Edit by Edit: A Nanobody Against MmcQ-like Protein

Target, the bacterial MmcQ-like protein: MDMKYAREYLLAKPEAKEDFPFGPDVIVFKVKSKMFALLSSPGGKNTDKRPQMNLKCDPLEATQLRDVFDDVVAGYHMNKKHWNTLYLSDSQYGCDIPQGEVERQIDNSYGLVLRGMTKAERRSLEIVYSSEQLYCGDAKK

Starting binder, a nanobody numbered sequentially along the chain shown: DVQLVESGGGLVQPGGSLRLSCAASESISSFDLLAWYRQGPGEQRELVAVIHDDMPPKYADSVKGRFTISRDNAKNMVYLLMSNLRPEDTAVYYCNRDTNAPWGQGTQVTVSS

This is the structural model for those sequences.
Amino acid sequence: MDMKYAREYLLAKPEAKEDFPFGPDVIVFKVKSKMFALLSSPGGKNTDKRPQMNLKCDPLEATQLRDVFDDVVAGYHMNKKHWNTLYLSDSQYGCDIPQGEVERQIDNSYGLVLRGMTKAERRSLEIVYSSEQLYCGDAKK
Amino acid sequence: DVQLVESGGGLVQPGGSLRLSCAASESISSFDLLAWYRQGPGEQRELVAVIHDDMPPKYADSVKGRFTISRDNAKNMVYLLMSNLRPEDTAVYYCNRDTNAPWGQGTQVTVSS
């Protein structure tokens, strides 16, 4: 998955909005003012040569994903128990993570953030969107 | 819409200190990211500091080592402790949760001898 596709997928999540609190090189994706993903371009203040995405993850699954995929690592500059960094593809580098797995990890990050909301905020989404739209990819039903 | 009201600005000499406060009209525990911005005379609004639940605070290079962002969810407050102030720090200071959210009136900080 490349950065353009990842951005489009992230923005397709219900009520997802972009913000740039760290400047133009980092895109923060929010739902109801809560961050569920970051995308970082190579260059600028991003010293890594590859595009990268930070996603929230359940701590046990986060460790398992890092063991399975070379391109999934502990969250860069974030709480490593709850965040992974995914390296994305560009013109120079492929991504070893299948596109469907990247999409699953995005869906799970979004769902975890929703489950961490107040009941009132979460209900405001649940009355508008289906459970599939909000929680697809979540193993707990 | 949650309103954020900035206060604590004033006139201070170079090398001085101020603590800015940002009071929320509703609980801020629902916001995982909060930030301070500033706008100097004739300038665009720029990021000063960011606080997020899951990462260390981040600062603009021009204020690193001099400014500290903090939050108190129980009091619905965000703070910016500014030390070793310089004339270049003269600006209106704003807090916000999201750059797409409405901006408050801000609080003026003036650093002059």

The structures here are computed, and every verdict on binding is likewise a model's prediction, not a laboratory measurement.

1. The starting design is the first working design, and the first edit is T99->Y, in CDR3. T99 hydrogen-bonds to the target's D19 through both its backbone and its side chain, and also rests against it. The edit brings a predicted loss, so T99 stays. The model does not place Y99 with confidence, so no new contact explains the result; a bulky ring may simply fit poorly where a small polar side chain sat.

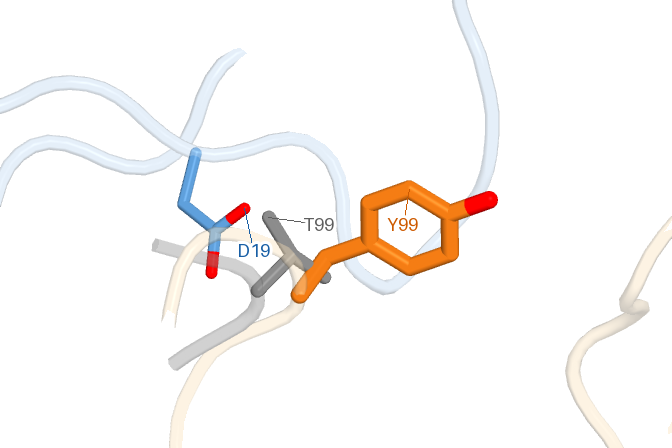
T99->Y beside the target's D19, with the old side chain in gray, the new one in orange and the target in blue. Throughout, dashed lines are the polar contacts of just the one model drawn; the text follows the consensus of the predictions, so the two can differ.

2. The next design combines D32->E + D98->K + T99->W. In CDR1, D32 lies against target K34, and its side chain hydrogen-bonds to the backbone of M35. In CDR3, D98 forms a salt bridge with target K30 while sitting close to the like-charged D19, and T99 holds D19. Together the edits are predicted to impair binding badly, and the working design is unchanged. None of the three new residues has a reliable position. D98->K does put a positive charge near K30, which would be expected to repel it, but the trial cannot divide the blame.

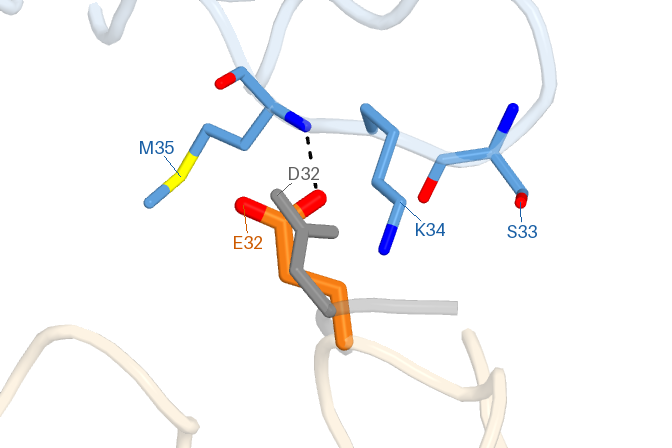
D32->E near the target's S33, K34 and M35.

3. D54->N changes a CDR2 residue with several roles. D54 forms a salt bridge with target K56, shares a backbone-to-backbone hydrogen bond with N79, and both contacts and hydrogen-bonds to W83. The result is a predicted loss, and D54 is kept. N54 is not placed clearly, but asparagine has no negative charge, so it cannot replace the salt bridge to K56. That is a likely reason for the drop.

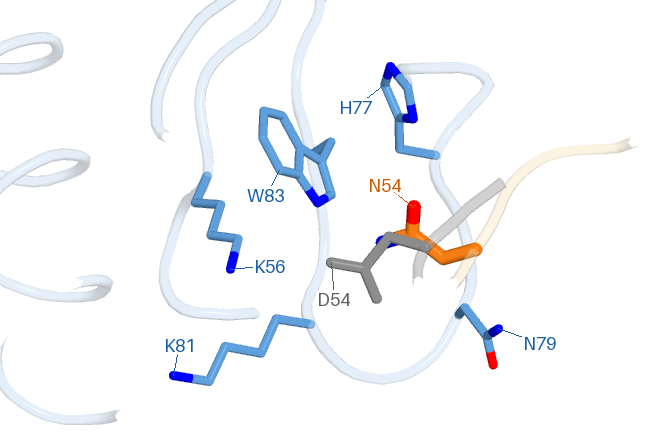
D54->N near the target's K56, N79 and W83, with H77 and K81 also drawn.

4. Three neighbors in CDR1 change at once: S30->G + F31->Y + D32->K. The backbone of S30 hydrogen-bonds to target K34, F31 lies against S33, and D32 contacts K34 and the backbone of M35. Binding is predicted to be far weaker, and the edits are dropped. The model gives no dependable placement for the new residues. Lysine at 32 would bring like charge toward K34, a plausible problem, though the edits were not tested separately here.

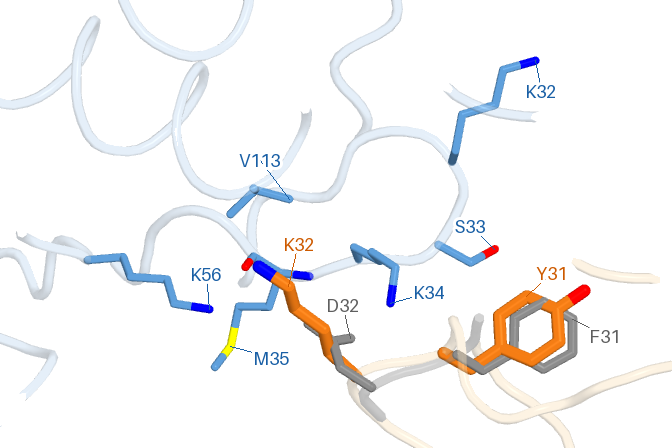
F31->Y and D32->K, laid onto the earlier design's pose, near the target's K32, S33, K34, M35, K56 and V113.

5. L33->V trims a greasy CDR1 side chain that sits against target P21 and F22. The edit is predicted to impair binding, so the working design keeps L33. V33 has no well-defined pose. Valine is also hydrophobic but smaller, so it may cover less of this greasy patch.

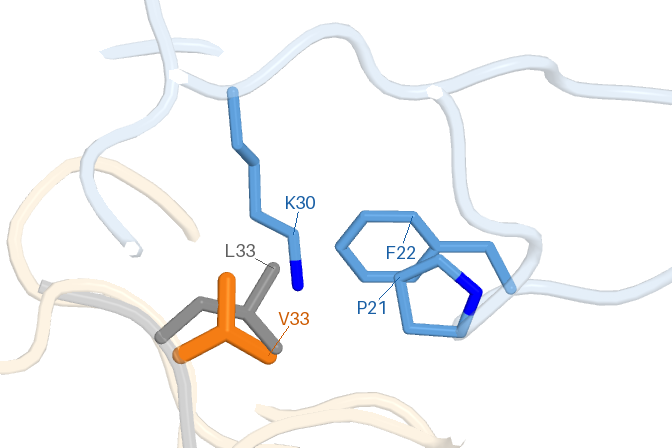
L33->V near the target's P21, F22 and K30.

6. P56->I is in CDR2, where P56 makes only slight contact with target H77. This design shows a predicted gain and becomes the working design. I56 touches H77 just as lightly, and T99 no longer rests against D19, so the contacts do not explain the improvement.

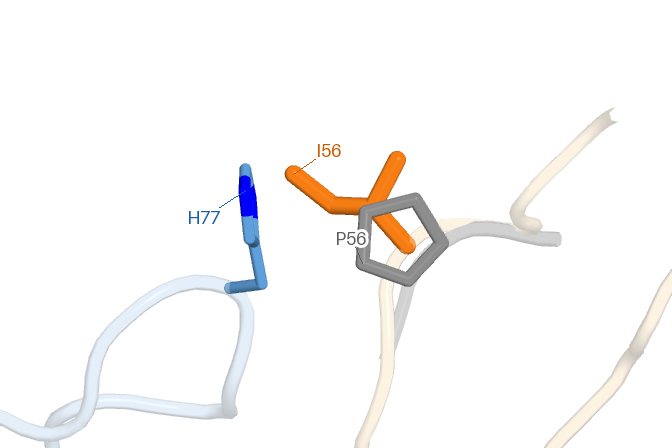
P56->I beside the target's H77.

7. D98->S, in CDR3, removes the charge that pairs with target K30 and lies close to D19. It gives a predicted loss, and D98 remains. S98 hydrogen-bonds to D19, and L33 gains contact with F22, yet neither makes up the difference. The missing salt bridge to K30 is the likely cost.

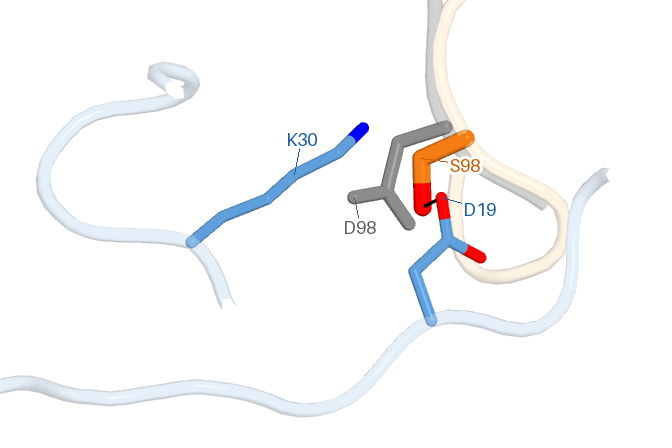
D98->S between the target's D19 and K30.

8. D98->P tests the same position with a rigid, uncharged residue, again in place of the aspartate that pairs with target K30. This time the predicted loss is large, and the working design stands. P98 is not confidently positioned. Like serine, proline cannot form the salt bridge; why it fares so much worse is not shown by the contacts.

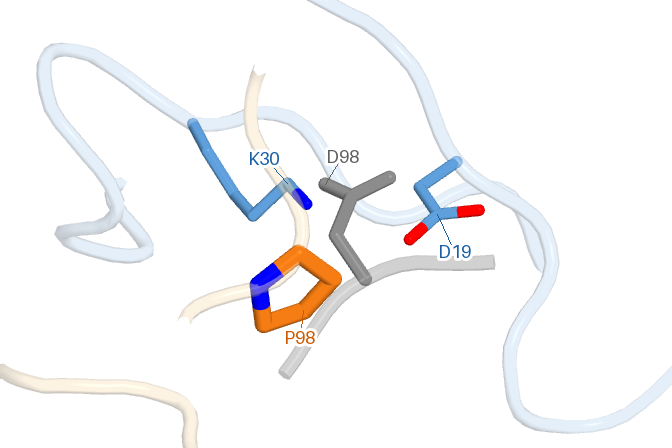
D98->P near the target's D19 and K30.

9. L33->R puts a long, charged side chain in CDR1, where L33 now rests against target P21. Binding is predicted to suffer heavily, and L33 is retained. The model finds no trustworthy position for R33. A positive charge is probably a poor match for a site where leucine meets a hydrophobic residue.

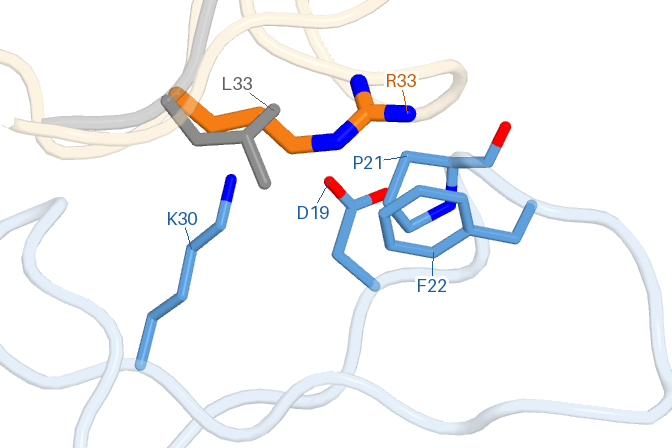
L33->R, laid onto the earlier design's pose, near the target's D19, P21, F22 and K30.

10. This design joins D32->S + M55->I + D98->R. D32 contacts target K34 and the backbone of M35; M55, in CDR2, lies against F22 and M78; D98 pairs with K30. The set brings a large predicted loss and is not carried forward. All three replacements lack a settled pose. Arginine at 98 reverses the charge facing K30, which may contribute, but the individual effects cannot be separated.

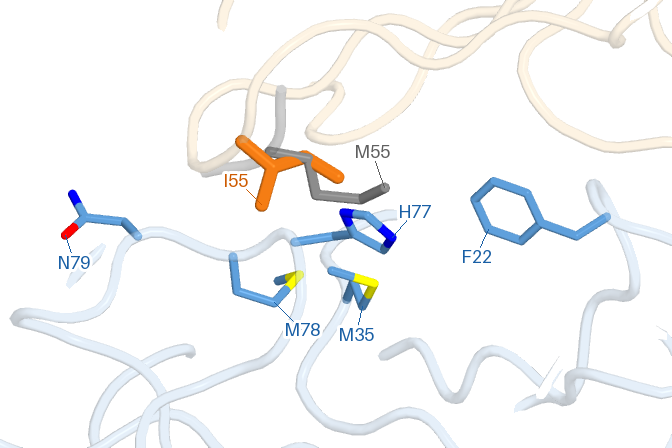
M55->I, laid onto the earlier design's pose, near the target's F22 and M78, with M35, H77 and N79 also drawn.

11. K58->Y is in CDR2, where K58 rests against target F22. The edit is predicted to improve binding, and Y58 joins the working design. Y58 keeps the contact with F22, although M55 loses its own contact there. An aromatic ring is likely a better partner for phenylalanine than a charged lysine is.

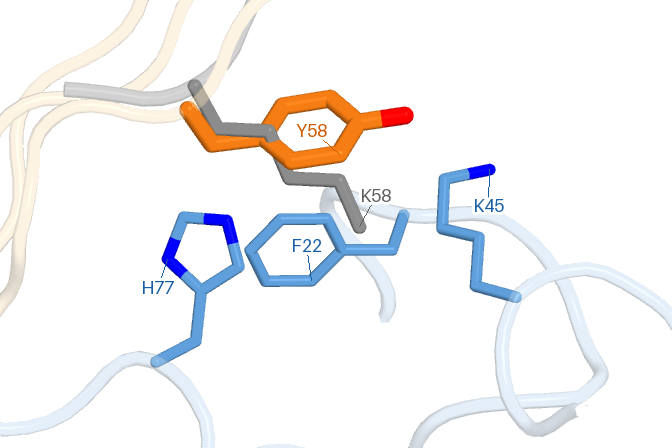
K58->Y near the target's F22, K45 and H77.

12. The next set is S30->R + F31->Y + D54->E. S30 only grazes target K32, S33, K34 and E121; F31 lies against S33; D54 holds K56, N79 and W83. The three together yield a predicted gain, and all are carried forward. Y31 now contacts K34 and G116, while E54 keeps every one of D54's partners. R30 has no lasting contact. Nearby, D32 switches from K34 and M35 to a hydrogen bond with S33, the S29 backbone loses its bond to K34, the Y37 side chain gains one to the backbone of P21, and R97 gains contact with S33. Glutamate retains the negative charge that K56 calls for, but no single edit can claim the gain.

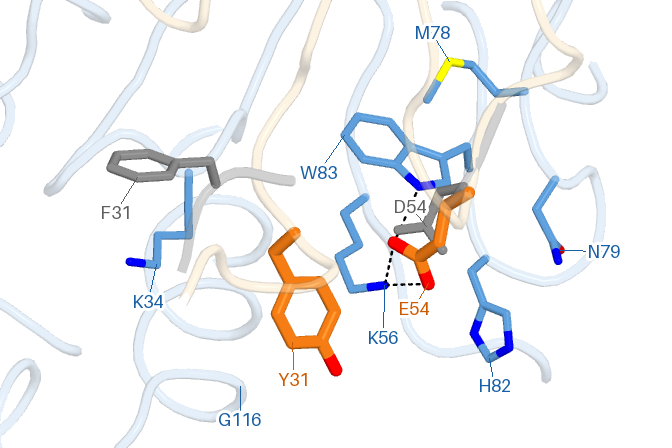
F31->Y and D54->E near the target's K34, K56, N79, W83 and G116, with M78 and H82 also drawn.

13. D32->S is now tried alone, with D32 hydrogen-bonding to target S33. It is predicted to impair binding, so D32 stays. S32 bonds to S33 through the backbone, touches K34, and reaches the backbone of M35 with its side chain. The backbones of S29 and R30 also bond to K34, but Y31 trades K34 and G116 for S33, and R97 leaves S33. More hydrogen bonds therefore do not mean better predicted binding here. Losing a negative charge near the target's lysines may matter.

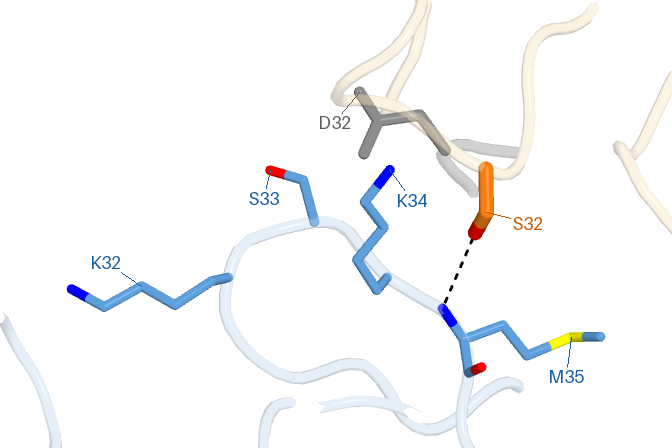
D32->S near the target's K32, S33, K34 and M35.

14. T99->A cuts the CDR3 side chain that hydrogen-bonds to target D19 and rests against it. The predicted loss is large, and the working design keeps T99. A99 retains only the backbone hydrogen bond to D19; elsewhere, L33 and Y37 lose their contacts with P21. Alanine cannot hydrogen-bond through its side chain, which probably accounts for part of the drop.

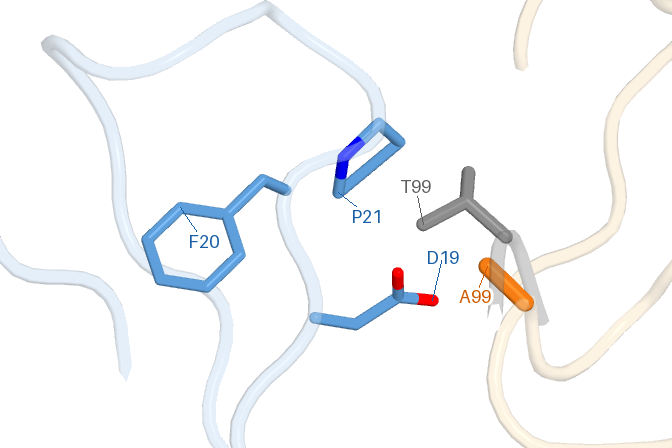
T99->A near the target's D19, F20 and P21.

15. L33->F + V50->A + T99->V alters three contact residues. L33 touches target P21, V28 and M35; V50, in CDR2, touches F22; T99 holds D19. Binding is predicted to be much weaker, and none of the edits is adopted. F33 contacts only F22, A50 has no stable contact, and V99 merely brushes D19, F20 and P21. D32 gains contact with K34, while Y37 loses its bond to P21. Valine's side chain cannot hydrogen-bond to D19, one likely cost among edits that remain entangled.

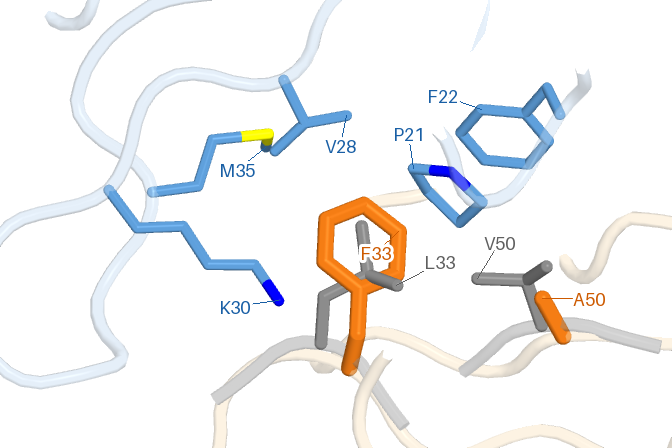
L33->F and V50->A near the target's P21, F22, V28, K30 and M35.

16. Y31->E replaces the CDR1 ring that contacts target K34 and G116. It causes a large predicted loss, and Y31 is kept. E31 still touches K34, shares a backbone-to-backbone hydrogen bond with M35, and forms a salt bridge with K56. E54, however, loses its own salt bridge to K56 and bonds to N79 and H82 instead. The new charge seems to compete for K56 rather than add to the hold on it.

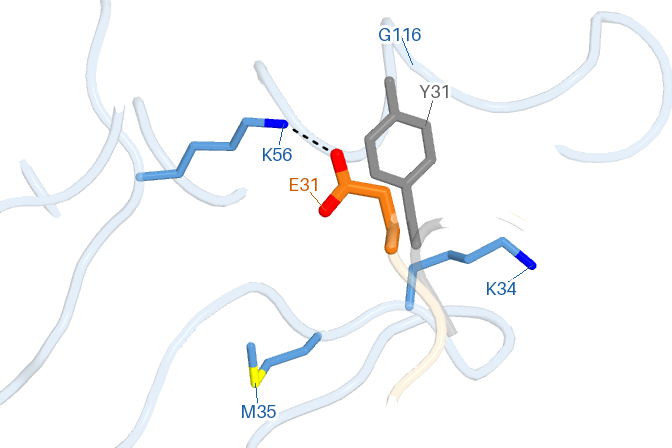
Y31->E near the target's K34, M35, K56 and G116.

17. I56->V makes a small change in CDR2, where I56 now rests against target H77 and shares a backbone-to-backbone hydrogen bond with it. Predicted binding is essentially unchanged, so I56 remains. V56 keeps both contacts, in line with the close similarity of the two side chains.

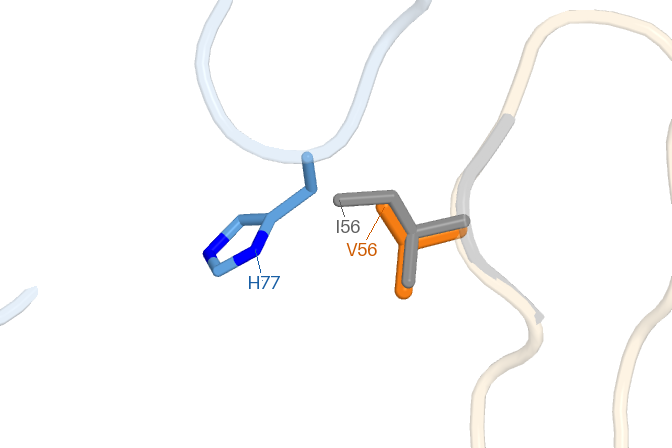
I56->V beside the target's H77.

The best design overall is the one reached with S30->R + F31->Y + D54->E, on top of P56->I and K58->Y. Compared with the starting design, it shows a large predicted gain.

Final binder: DVQLVESGGGLVQPGGSLRLSCAASESISRYDLLAWYRQGPGEQRELVAVIHDEMIPYYADSVKGRFTISRDNAKNMVYLLMSNLRPEDTAVYYCNRDTNAPWGQGTQVTVSS

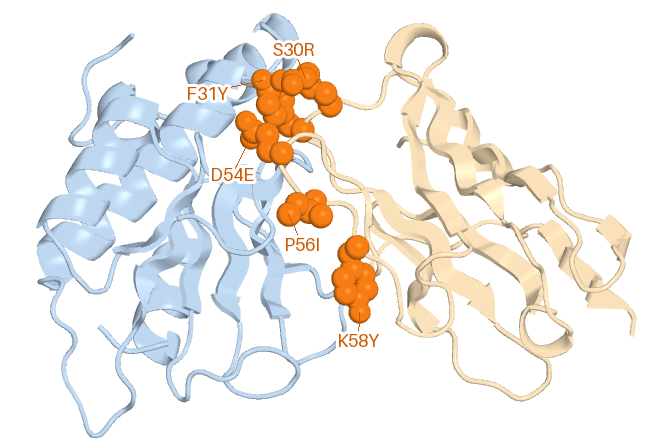
The whole final complex, with the target in pale blue, the binder in pale orange and the side chains that differ from the start as orange spheres.

What this target wants from a binder

The predictions favor a binder that matches greasy patches with greasy side chains and the target's lysines with acids. At 33, leucine suits the area around target P21, V28 and M35: valine and arginine each do worse alone, and phenylalanine fails only in company. At 58, tyrosine is favored over lysine against F22. V50 and M55 also touch F22, but their replacements were tried only in mixed sets, so their importance is less certain.

Position 54 needs a negative charge for K56. Asparagine is predicted to be worse, while glutamate keeps the contacts within a set that improves. Aspartate is favored at 32 and 98, where serine alone does worse; proline at 98 is poorer still. The salt bridge from D98 to K30 is absent from the final model, though, so its role there is unsure.

At 99, keep threonine, whose small polar side chain bonds to D19. Tyrosine and alanine both lose out alone, and valine and tryptophan appear only in losing sets. At 31, an aromatic ring looks better than glutamate, but the benefit of tyrosine over phenylalanine was never isolated, nor was that of arginine at 30. Position 56 accepts isoleucine or valine about equally.

The main things to avoid are positive charge at 33, bulk at 99, and a second acid at 31 that draws K56 away from position 54.